Side-chain replacements in an antibody Fv designed against a flavohemoprotein globin domain

The target was the globin domain of the Xylella fastidiosa flavohemoprotein.

Target sequence: SFSPHTITLIKSTVPLLAEHGTTIIEAMYHRLFEDPQIEALFNQANQKNGTQIHALAGAILAYARNIDNPGVLASAIERIAQKHVGYAIHPEHYPHVATALLGAIKKVLGDVATSEVLEAWGEAYWFIANLLKDREA

Starting Fv, with heavy (HC) and light (LC) chains each numbered sequentially: VH: EVQLVQSGAEVKKPGSSVKVSCKASGGSFSRYPTSWVRQAPGQGLEWMGAIFAKFGATNYAQKFQGRVTITADESTSTAYMELSSLRSEDTAVYYCARQSNYIPGLLYWGQGTLVTVSS VL: NFMLTQPHSVSESPGKTVTISCTRSSGKVYYYFFQWYQQRPGSAPTTVIYEDNKRPSGVPDRFSGSIDSSSNSASLTISGLKTEDEADYYCQSDSSSFFGVVFGGGTKLTVL

The predicted pose of the binder on its target:
Amino acid sequence: SFSPHTITLIKSTVPLLAEHGTTIIEAMYHRLFEDPQIEALFNQANQKNGTQIHALAGAILAYARNIDNPGVLASAIERIAQKHVGYAIHPEHYPHVATALLGAIKKVLGDVATSEVLEAWGEAYWFIANLLKDREA
Amino acid sequence: EVQLVQSGAEVKKPGSSVKVSCKASGGSFSRYPTSWVRQAPGQGLEWMGAIFAKFGATNYAQKFQGRVTITADESTSTAYMELSSLRSEDTAVYYCARQSNYIPGLLYWGQGTLVTVSS
Amino acid sequence: NFMLTQPHSVSESPGKTVTISCTRSSGKVYYYFFQWYQQRPGSAPTTVIYEDNKRPSGVPDRFSGSIDSSSNSASLTISGLKTEDEADYYCQSDSSSFFGVVFGGGTKLTVL
């Protein structure tokens, strides 16, 4: 699991993420969908699952909110894995999603999202991304 | 503060390959992406691609896809850019550059490596 | 893909203020970050502005950056111009791809 320092950094941003979450998700999608190939994949998944794009983003935020709670964390990871299977999103797309999400967090939260905070969020994101990659193997 | 030191100038023949190195000091090499940018004589800056060693992830500009390979050696804090099937149009100064966080932006630049492609 | 458009050249007298524009052809500037690089003849670029309006250590506060949503552009402003500011200036912004970087065409600043 994550170091106490990483947990502290992530938890320090959670109230602002809770308050500004819709704005962050919107910014993330604006950044992500500039690539038409990525947008097409998400539109396909959205047609099949309706609101699953927002559910995945919400699951990632819930994961971060519960970063220090092993029981809830395991449930959040399983939720993300199940939604990922429905999206037809491949491991080659994970860096693009990371860039879109972290950039959106920085753009919306400004100076609160320090380089240490963004690194902590990067670690949390890639932990899940690697678990998903392993399940597809 | 990060310092980036690149390998020396090279003269290459058309059809050959070149591999430029970029050694980082003063920062966590694997925690930040390294980009490669080139500049032909009298021209602007042109992004070639990047590597994020911590996550084993690379991305290449479409123009260079298939000819460029960017790699990293974390044990020596060194990134490499290899460009194959060289043409005279590839004559340029090649720069490595790093950012200090996850945001795409180039905060630290290497000194540049002149690659001249001539027969 | 998007393009970043800069004026080809600008000039101004020492002590005055110059502004160099950088217009993003698609994607609202609000969702992206802008950097500015200075390149003197024969030298590597150096970063003078990152994350829209921040200065690296050692860059004087007469360099400033801003964003204008109505024109979908970023600007580099240099006040109190000095002859040492004569250089090429490049803007840069990010794309949706993994650390994808797009440069503007560059602006030659002449200090008369």

All structures and changes in binding described here were predicted by computation, and none was measured.

Round 1 changed HC Tyr102 to Ser, LC Ser96 to Thr and LC Ser97 to Tyr, and predicted binding was about the same. LC Tyr97 hydrogen-bonded to target Asp35, and LC Thr96 reached target Arg31 and Glu34, but the small HC Ser102 lost contact with target Glu119. These effects may have cancelled. The starting design remained the reference, the best design so far and the basis for the next round.

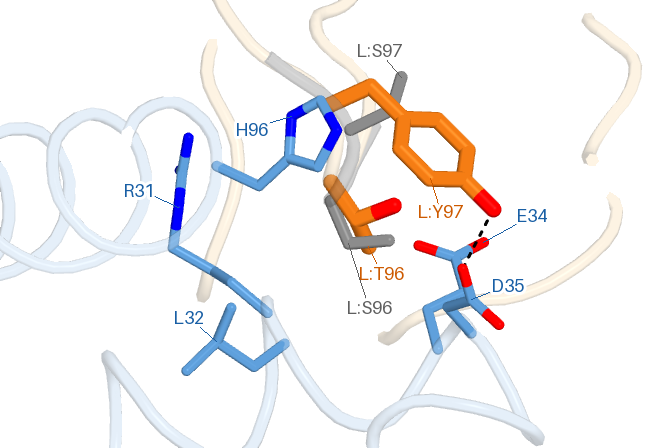
LC Ser96 to Thr and Ser97 to Tyr (old side chains gray, new orange) beside target Arg31, Leu32, Glu34, Asp35 and His96 (blue). These views use one predicted model apiece and draw its polar contacts as dashes; some don't hold up in repeat predictions, and the text doesn't count them.

In round 2, HC Phe55 to Tyr and LC Tyr30 to Arg gave a predicted gain, and both entered the reference. HC Tyr55 lay against target Trp126, as Phe had, while LC position 30 only grazed target Lys107 before and after. The contacts did not explain the improvement or show which replacement was responsible.

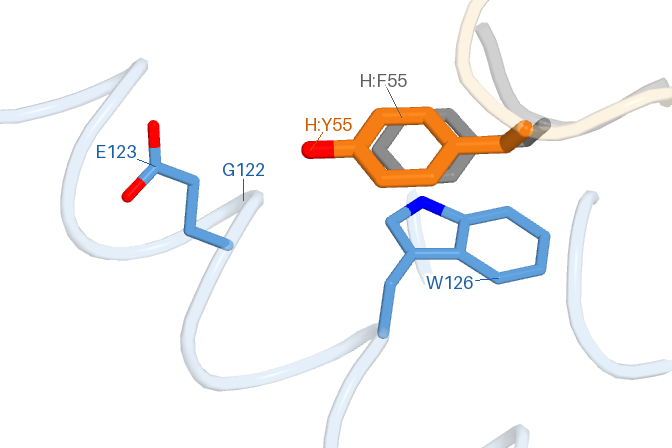
HC Phe55 to Tyr beside target Gly122, Glu123 and Trp126.

Round 3 combined LC Gly27 to Asn with LC Tyr32 to Glu and ranked level with the reference, which was kept. LC Glu32 formed a salt bridge with target Arg31 but approached the like charge of target Glu34. The tyrosine's hydrogen bond to the backbone of target His30 disappeared, while LC Asn27 supplied one, possibly compensating.

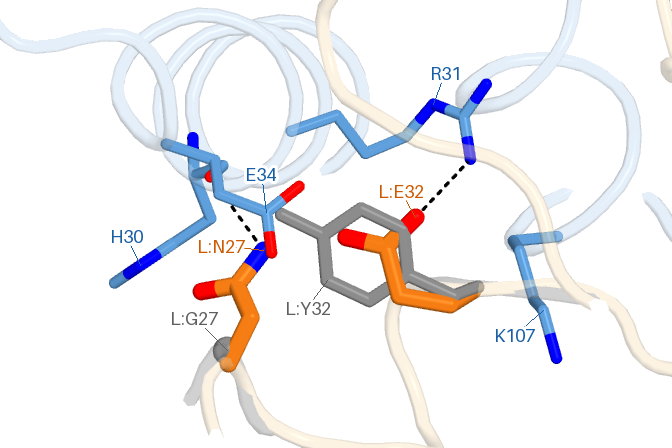
LC Tyr32 to Glu and Gly27 to Asn with target His30, Arg31, Glu34 and Lys107.

Round 4 changed LC Tyr31 to Gln, LC Tyr32 to Glu and LC Ser95 to Asn. Predicted binding was far weaker, and the set was discarded. LC Gln31 still contacted target Ala27 and His30, and LC Asn95 stayed marginal. LC Glu32 again met target Arg31 and Glu34, now without LC Asn27, and HC Lys54 lost its salt bridge to target Glu123. Removing adjacent aromatic rings may have been costly, although no replacement was isolated.

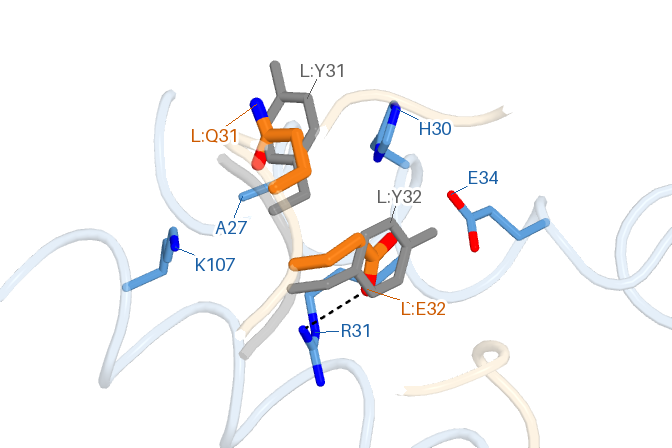
LC Tyr31 to Gln and Tyr32 to Glu with target Ala27, His30, Arg31 and Glu34.

In round 5, HC Tyr32 to Val, LC Tyr32 to Met and LC Ser96 to Glu left predicted affinity essentially unchanged and were not retained. LC Met32 rested against target Arg31 and Glu34 without the tyrosine's side-chain hydrogen bonds, suggesting that these were dispensable. LC Glu96 gained a backbone hydrogen bond to target Glu34 but brought a like charge near it. HC position 32 made no lasting contact.

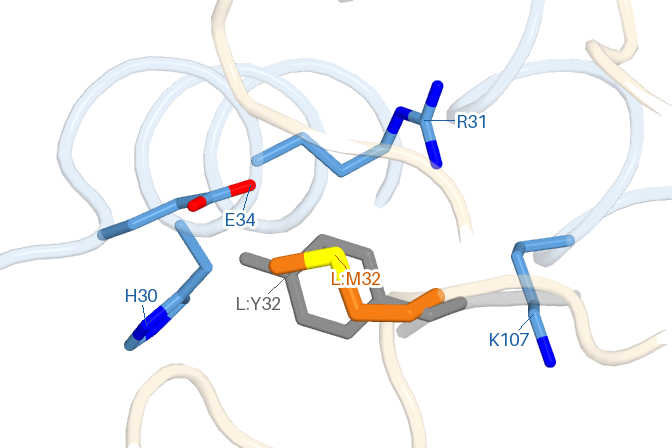
LC Tyr32 to Met near target His30, Arg31, Glu34 and Lys107.

Round 6 introduced HC Ile103 to Leu, LC Tyr32 to Phe and LC Gly100 to Ala. Predicted binding was stronger, and this design became the reference. LC Phe32 packed against target Arg31 and Glu34 and kept the backbone hydrogen bond to target Lys107. HC Leu103, like Ile, contacted target Lys106 and Leu118, and LC Ala100 had no persistent partner. HC Tyr102, LC Phe98 and LC Phe99 newly contacted target Thr99, so the replacements may jointly have seated the loops better.

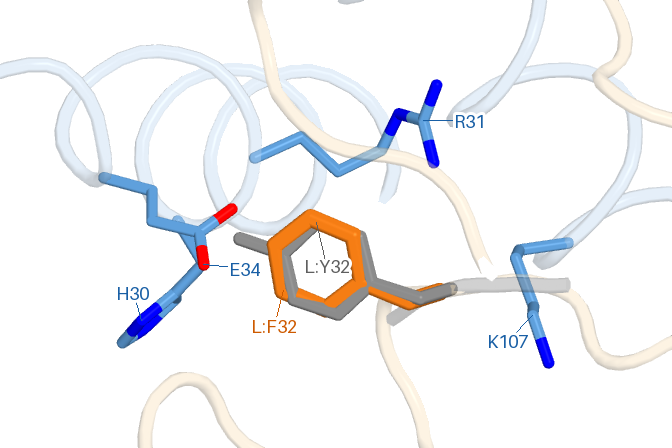
LC Tyr32 to Phe near target His30, Arg31, Glu34 and Lys107.

With HC Asn101 to Val and HC Tyr102 to Gln, round 7 ranked about the same, and the reference stood. The tyrosine had covered target Ala98, Thr99, Leu102 and Gly122 and hydrogen-bonded to Trp126, whereas the glutamine lay against target Glu119. New contacts, including HC Val101 with target Ser115 and HC Tyr55 with the backbone of target Glu123, may have offset the missing ring.

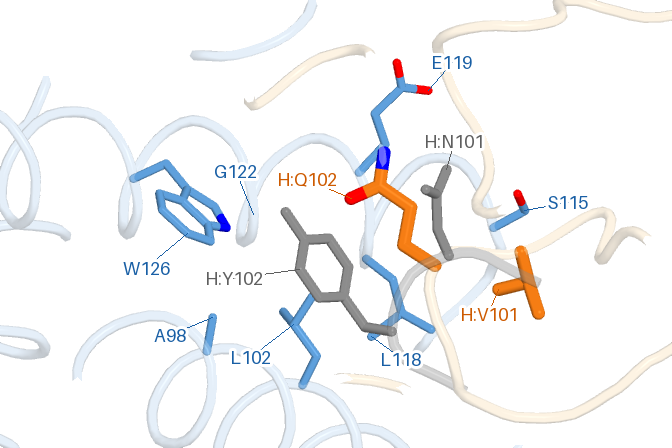
HC Asn101 to Val and Tyr102 to Gln with target Leu102, Ser115, Glu119 and Trp126.

Round 8 tested HC Arg31 to Lys and HC Tyr102 to Phe, which brought no clear predicted change and were dropped. The salt bridge from HC position 31 to target Glu119 was lost. HC Phe102 stayed on target Leu102 and Gly122 but, lacking a hydroxyl, made no hydrogen bond to Trp126. Added packing elsewhere, on target Glu123 and Trp126, perhaps balanced this.

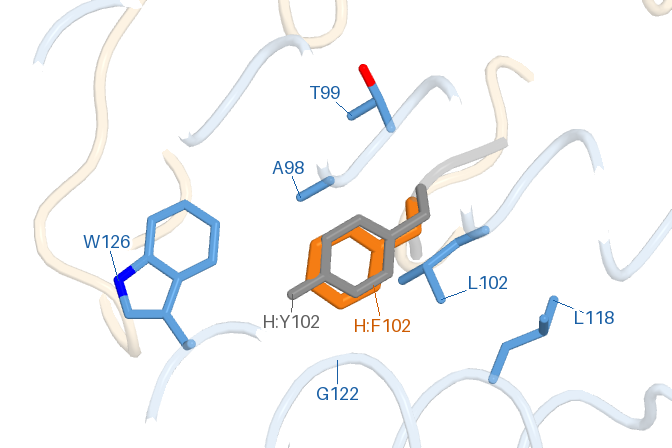
HC Tyr102 to Phe among target Ala98, Thr99, Leu102, Gly122 and Trp126.

Round 9 paired HC Arg31 to Lys with LC Ser96 to Arg. Predicted affinity was similar, and neither was kept. This time HC Lys31 preserved the salt bridge to target Glu119, so either basic residue could reach it. LC Arg96 remained against target Leu32, exchanging a hydrogen bond to the main chain of target Asp35 for a backbone hydrogen bond with target His96.

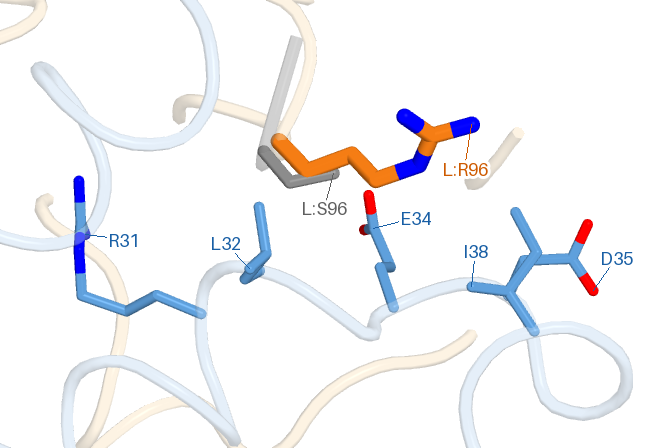
LC Ser96 to Arg beside target Arg31, Leu32, Glu34, Asp35 and Ile38.

In round 10, HC Tyr102 to Gln and LC Ser97 to Gly produced a slight predicted gain and were carried into the reference. HC Gln102 retained only the tyrosine's contact with target Leu102. LC Gly97 made little contact itself, but neighbouring LC Ser96 gained hydrogen bonds to the backbone of target Arg31, Leu32 and Glu34. Glycine permits conformations that other residues disfavor and may have let this loop settle differently.

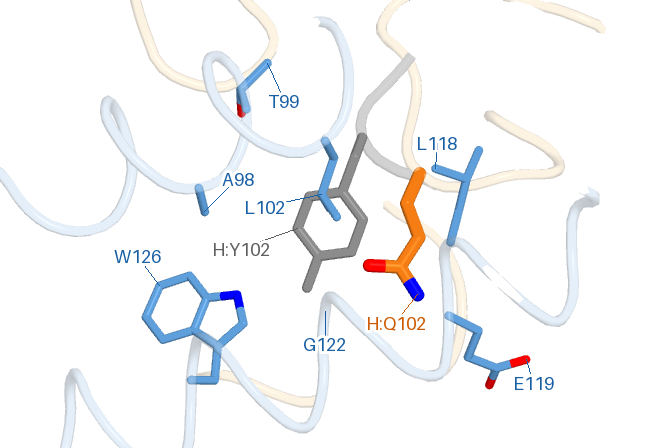
HC Tyr102 to Gln among target Thr99, Leu102, Glu119, Gly122 and Trp126.

Round 11 changed HC Ser30 to Asn, HC Ser100 to Arg and HC Gln102 to Tyr. It ranked alongside the reference and was not adopted. The restored ring covered target Ala98, Leu102 and Gly122 and hydrogen-bonded to Trp126. HC Arg100 hydrogen-bonded to target Ser115, while HC Asn30 had no stable contact. A more extensive interface thus did not ensure higher predicted affinity.

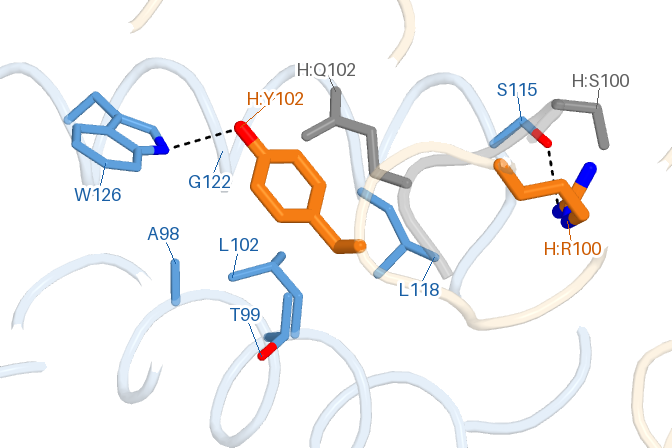
HC Gln102 to Tyr and Ser100 to Arg with target Leu102, Ser115, Gly122 and Trp126.

In round 12, HC Ser100 to Arg and HC Asn101 to Pro left predicted binding much as before, and the reference was retained. HC Arg100 found no steady partner, and HC Pro101 largely gave up the asparagine's contact with target Ser115. HC Arg31 gained a hydrogen bond to that serine, possibly making up the difference.

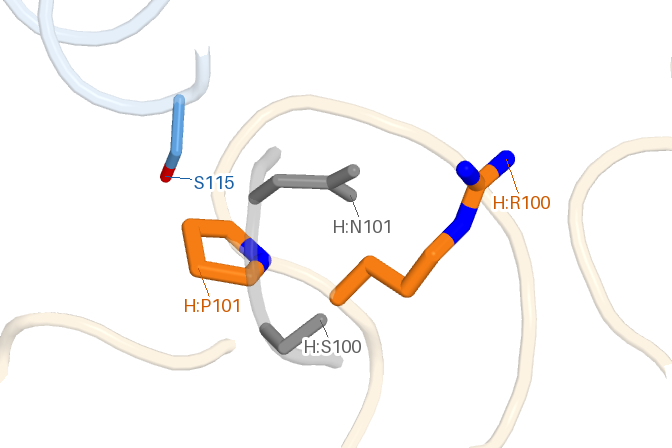
HC Ser100 to Arg and Asn101 to Pro near target Ser115.

Round 13 combined HC Asn101 to Pro, HC Gln102 to Tyr and LC Gly97 to Ser. Predicted affinity was lower, and the reference stood. HC Pro101 lost contact with target Ser115, while HC Tyr102 lay on target Leu102, Leu118 and Glu119. Hydrogen bonds disappeared from LC Ser96 to the backbone of target Arg31 and Leu32, and from LC Ser26 to target Glu34. Because each HC replacement had been tolerated in another combination, removing the glycine was a plausible cause, although a joint effect remained possible.

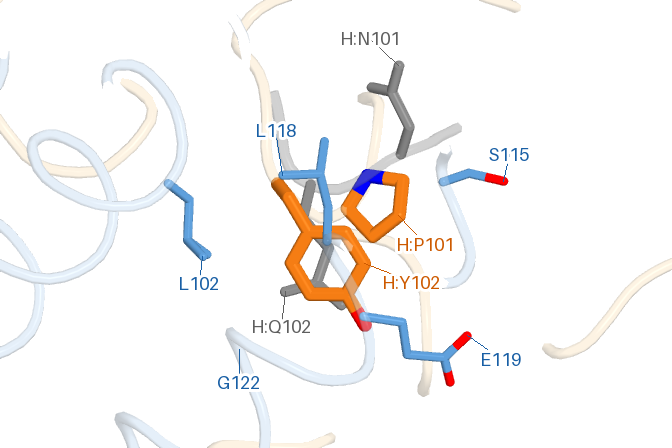
HC Asn101 to Pro and Gln102 to Tyr with target Leu102, Ser115, Leu118 and Glu119.

Round 14, with LC Arg30 to Gln and LC Phe98 to Asn, ranked about equal to the reference and did not replace it. LC position 30 remained peripheral. LC Asn98 kept contact with target Pro95 but lost it with His96, while LC Phe2 and LC Ser96 gained contacts with target Glu34. The ring at LC position 98 appeared dispensable in this setting.

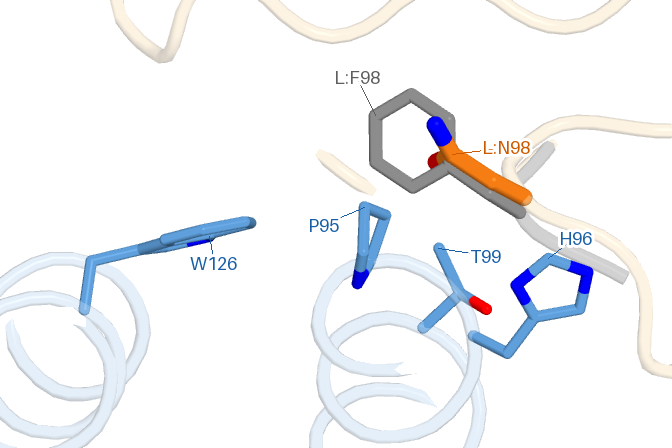
LC Phe98 to Asn beside target Pro95, His96, Thr99 and Trp126.

In round 15, LC Phe99 to Tyr and LC Ala100 to Gly made no appreciable difference to predicted binding and were not kept. Neither position engaged the target closely. LC Ser96 lost the hydrogen bonds gained in round 10, while HC Tyr55, Gln102 and Leu103 added contacts. Either these compensated, or those bonds were not decisive by themselves.

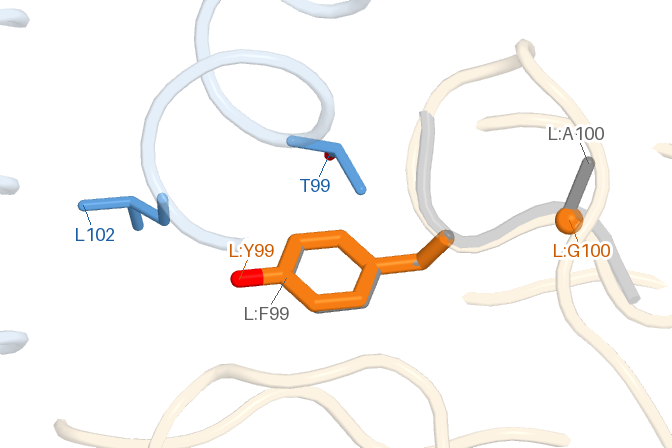
LC Phe99 to Tyr and Ala100 to Gly near target Thr99 and Leu102.

The best design was that of round 10, which ranked far better than the start and had a confidently predicted interface. It carried HC Tyr55 and LC Arg30 from round 2, HC Leu103, LC Phe32 and LC Ala100 from round 6, and HC Gln102 and LC Gly97 from round 10.

Final sequence: VH: EVQLVQSGAEVKKPGSSVKVSCKASGGSFSRYPTSWVRQAPGQGLEWMGAIFAKYGATNYAQKFQGRVTITADESTSTAYMELSSLRSEDTAVYYCARQSNQLPGLLYWGQGTLVTVSS VL: NFMLTQPHSVSESPGKTVTISCTRSSGKVRYFFFQWYQQRPGSAPTTVIYEDNKRPSGVPDRFSGSIDSSSNSASLTISGLKTEDEADYYCQSDSSGFFAVVFGGGTKLTVL

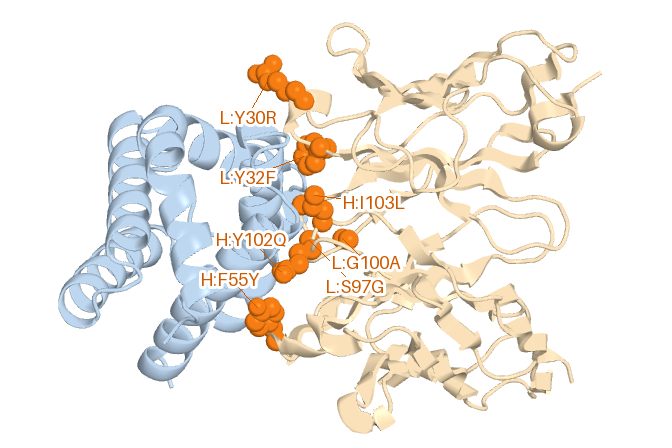
The final complex, with the target pale blue, the binder pale orange and side chains differing from the start as orange spheres.

Overall, the predictions favored aromatic residues at LC positions 31 to 33, spanning target His30, Arg31 and Lys107, with no need for a hydroxyl at LC position 32. They also favored a design with an aromatic HC residue 55 against target Trp126, an aliphatic HC residue 103 against target Lys106 and Leu118, and a flexible LC Gly97 beside the hydrogen-bonding LC Ser96. HC position 102 accepted both aromatic and smaller polar residues. Since replacements came in groups, these individual preferences were inferences.

Complementary charges completed the modelled interface: HC Arg31 and Lys54 paired with target Glu119 and Glu123, and LC Arg24, Glu51, Asp52, Lys54 and Asp94 with target Glu34, Lys106, Lys107, Asp111 and Arg31, respectively. Of these binder residues, only HC Arg31 was varied. Designs adding acidic residues near target Glu34 brought no predicted gain. The predictions disfavored the combination that replaced both LC Tyr31 and Tyr32 with non-aromatic polar residues, and the one that removed LC Gly97 while introducing HC Pro101 and Tyr102.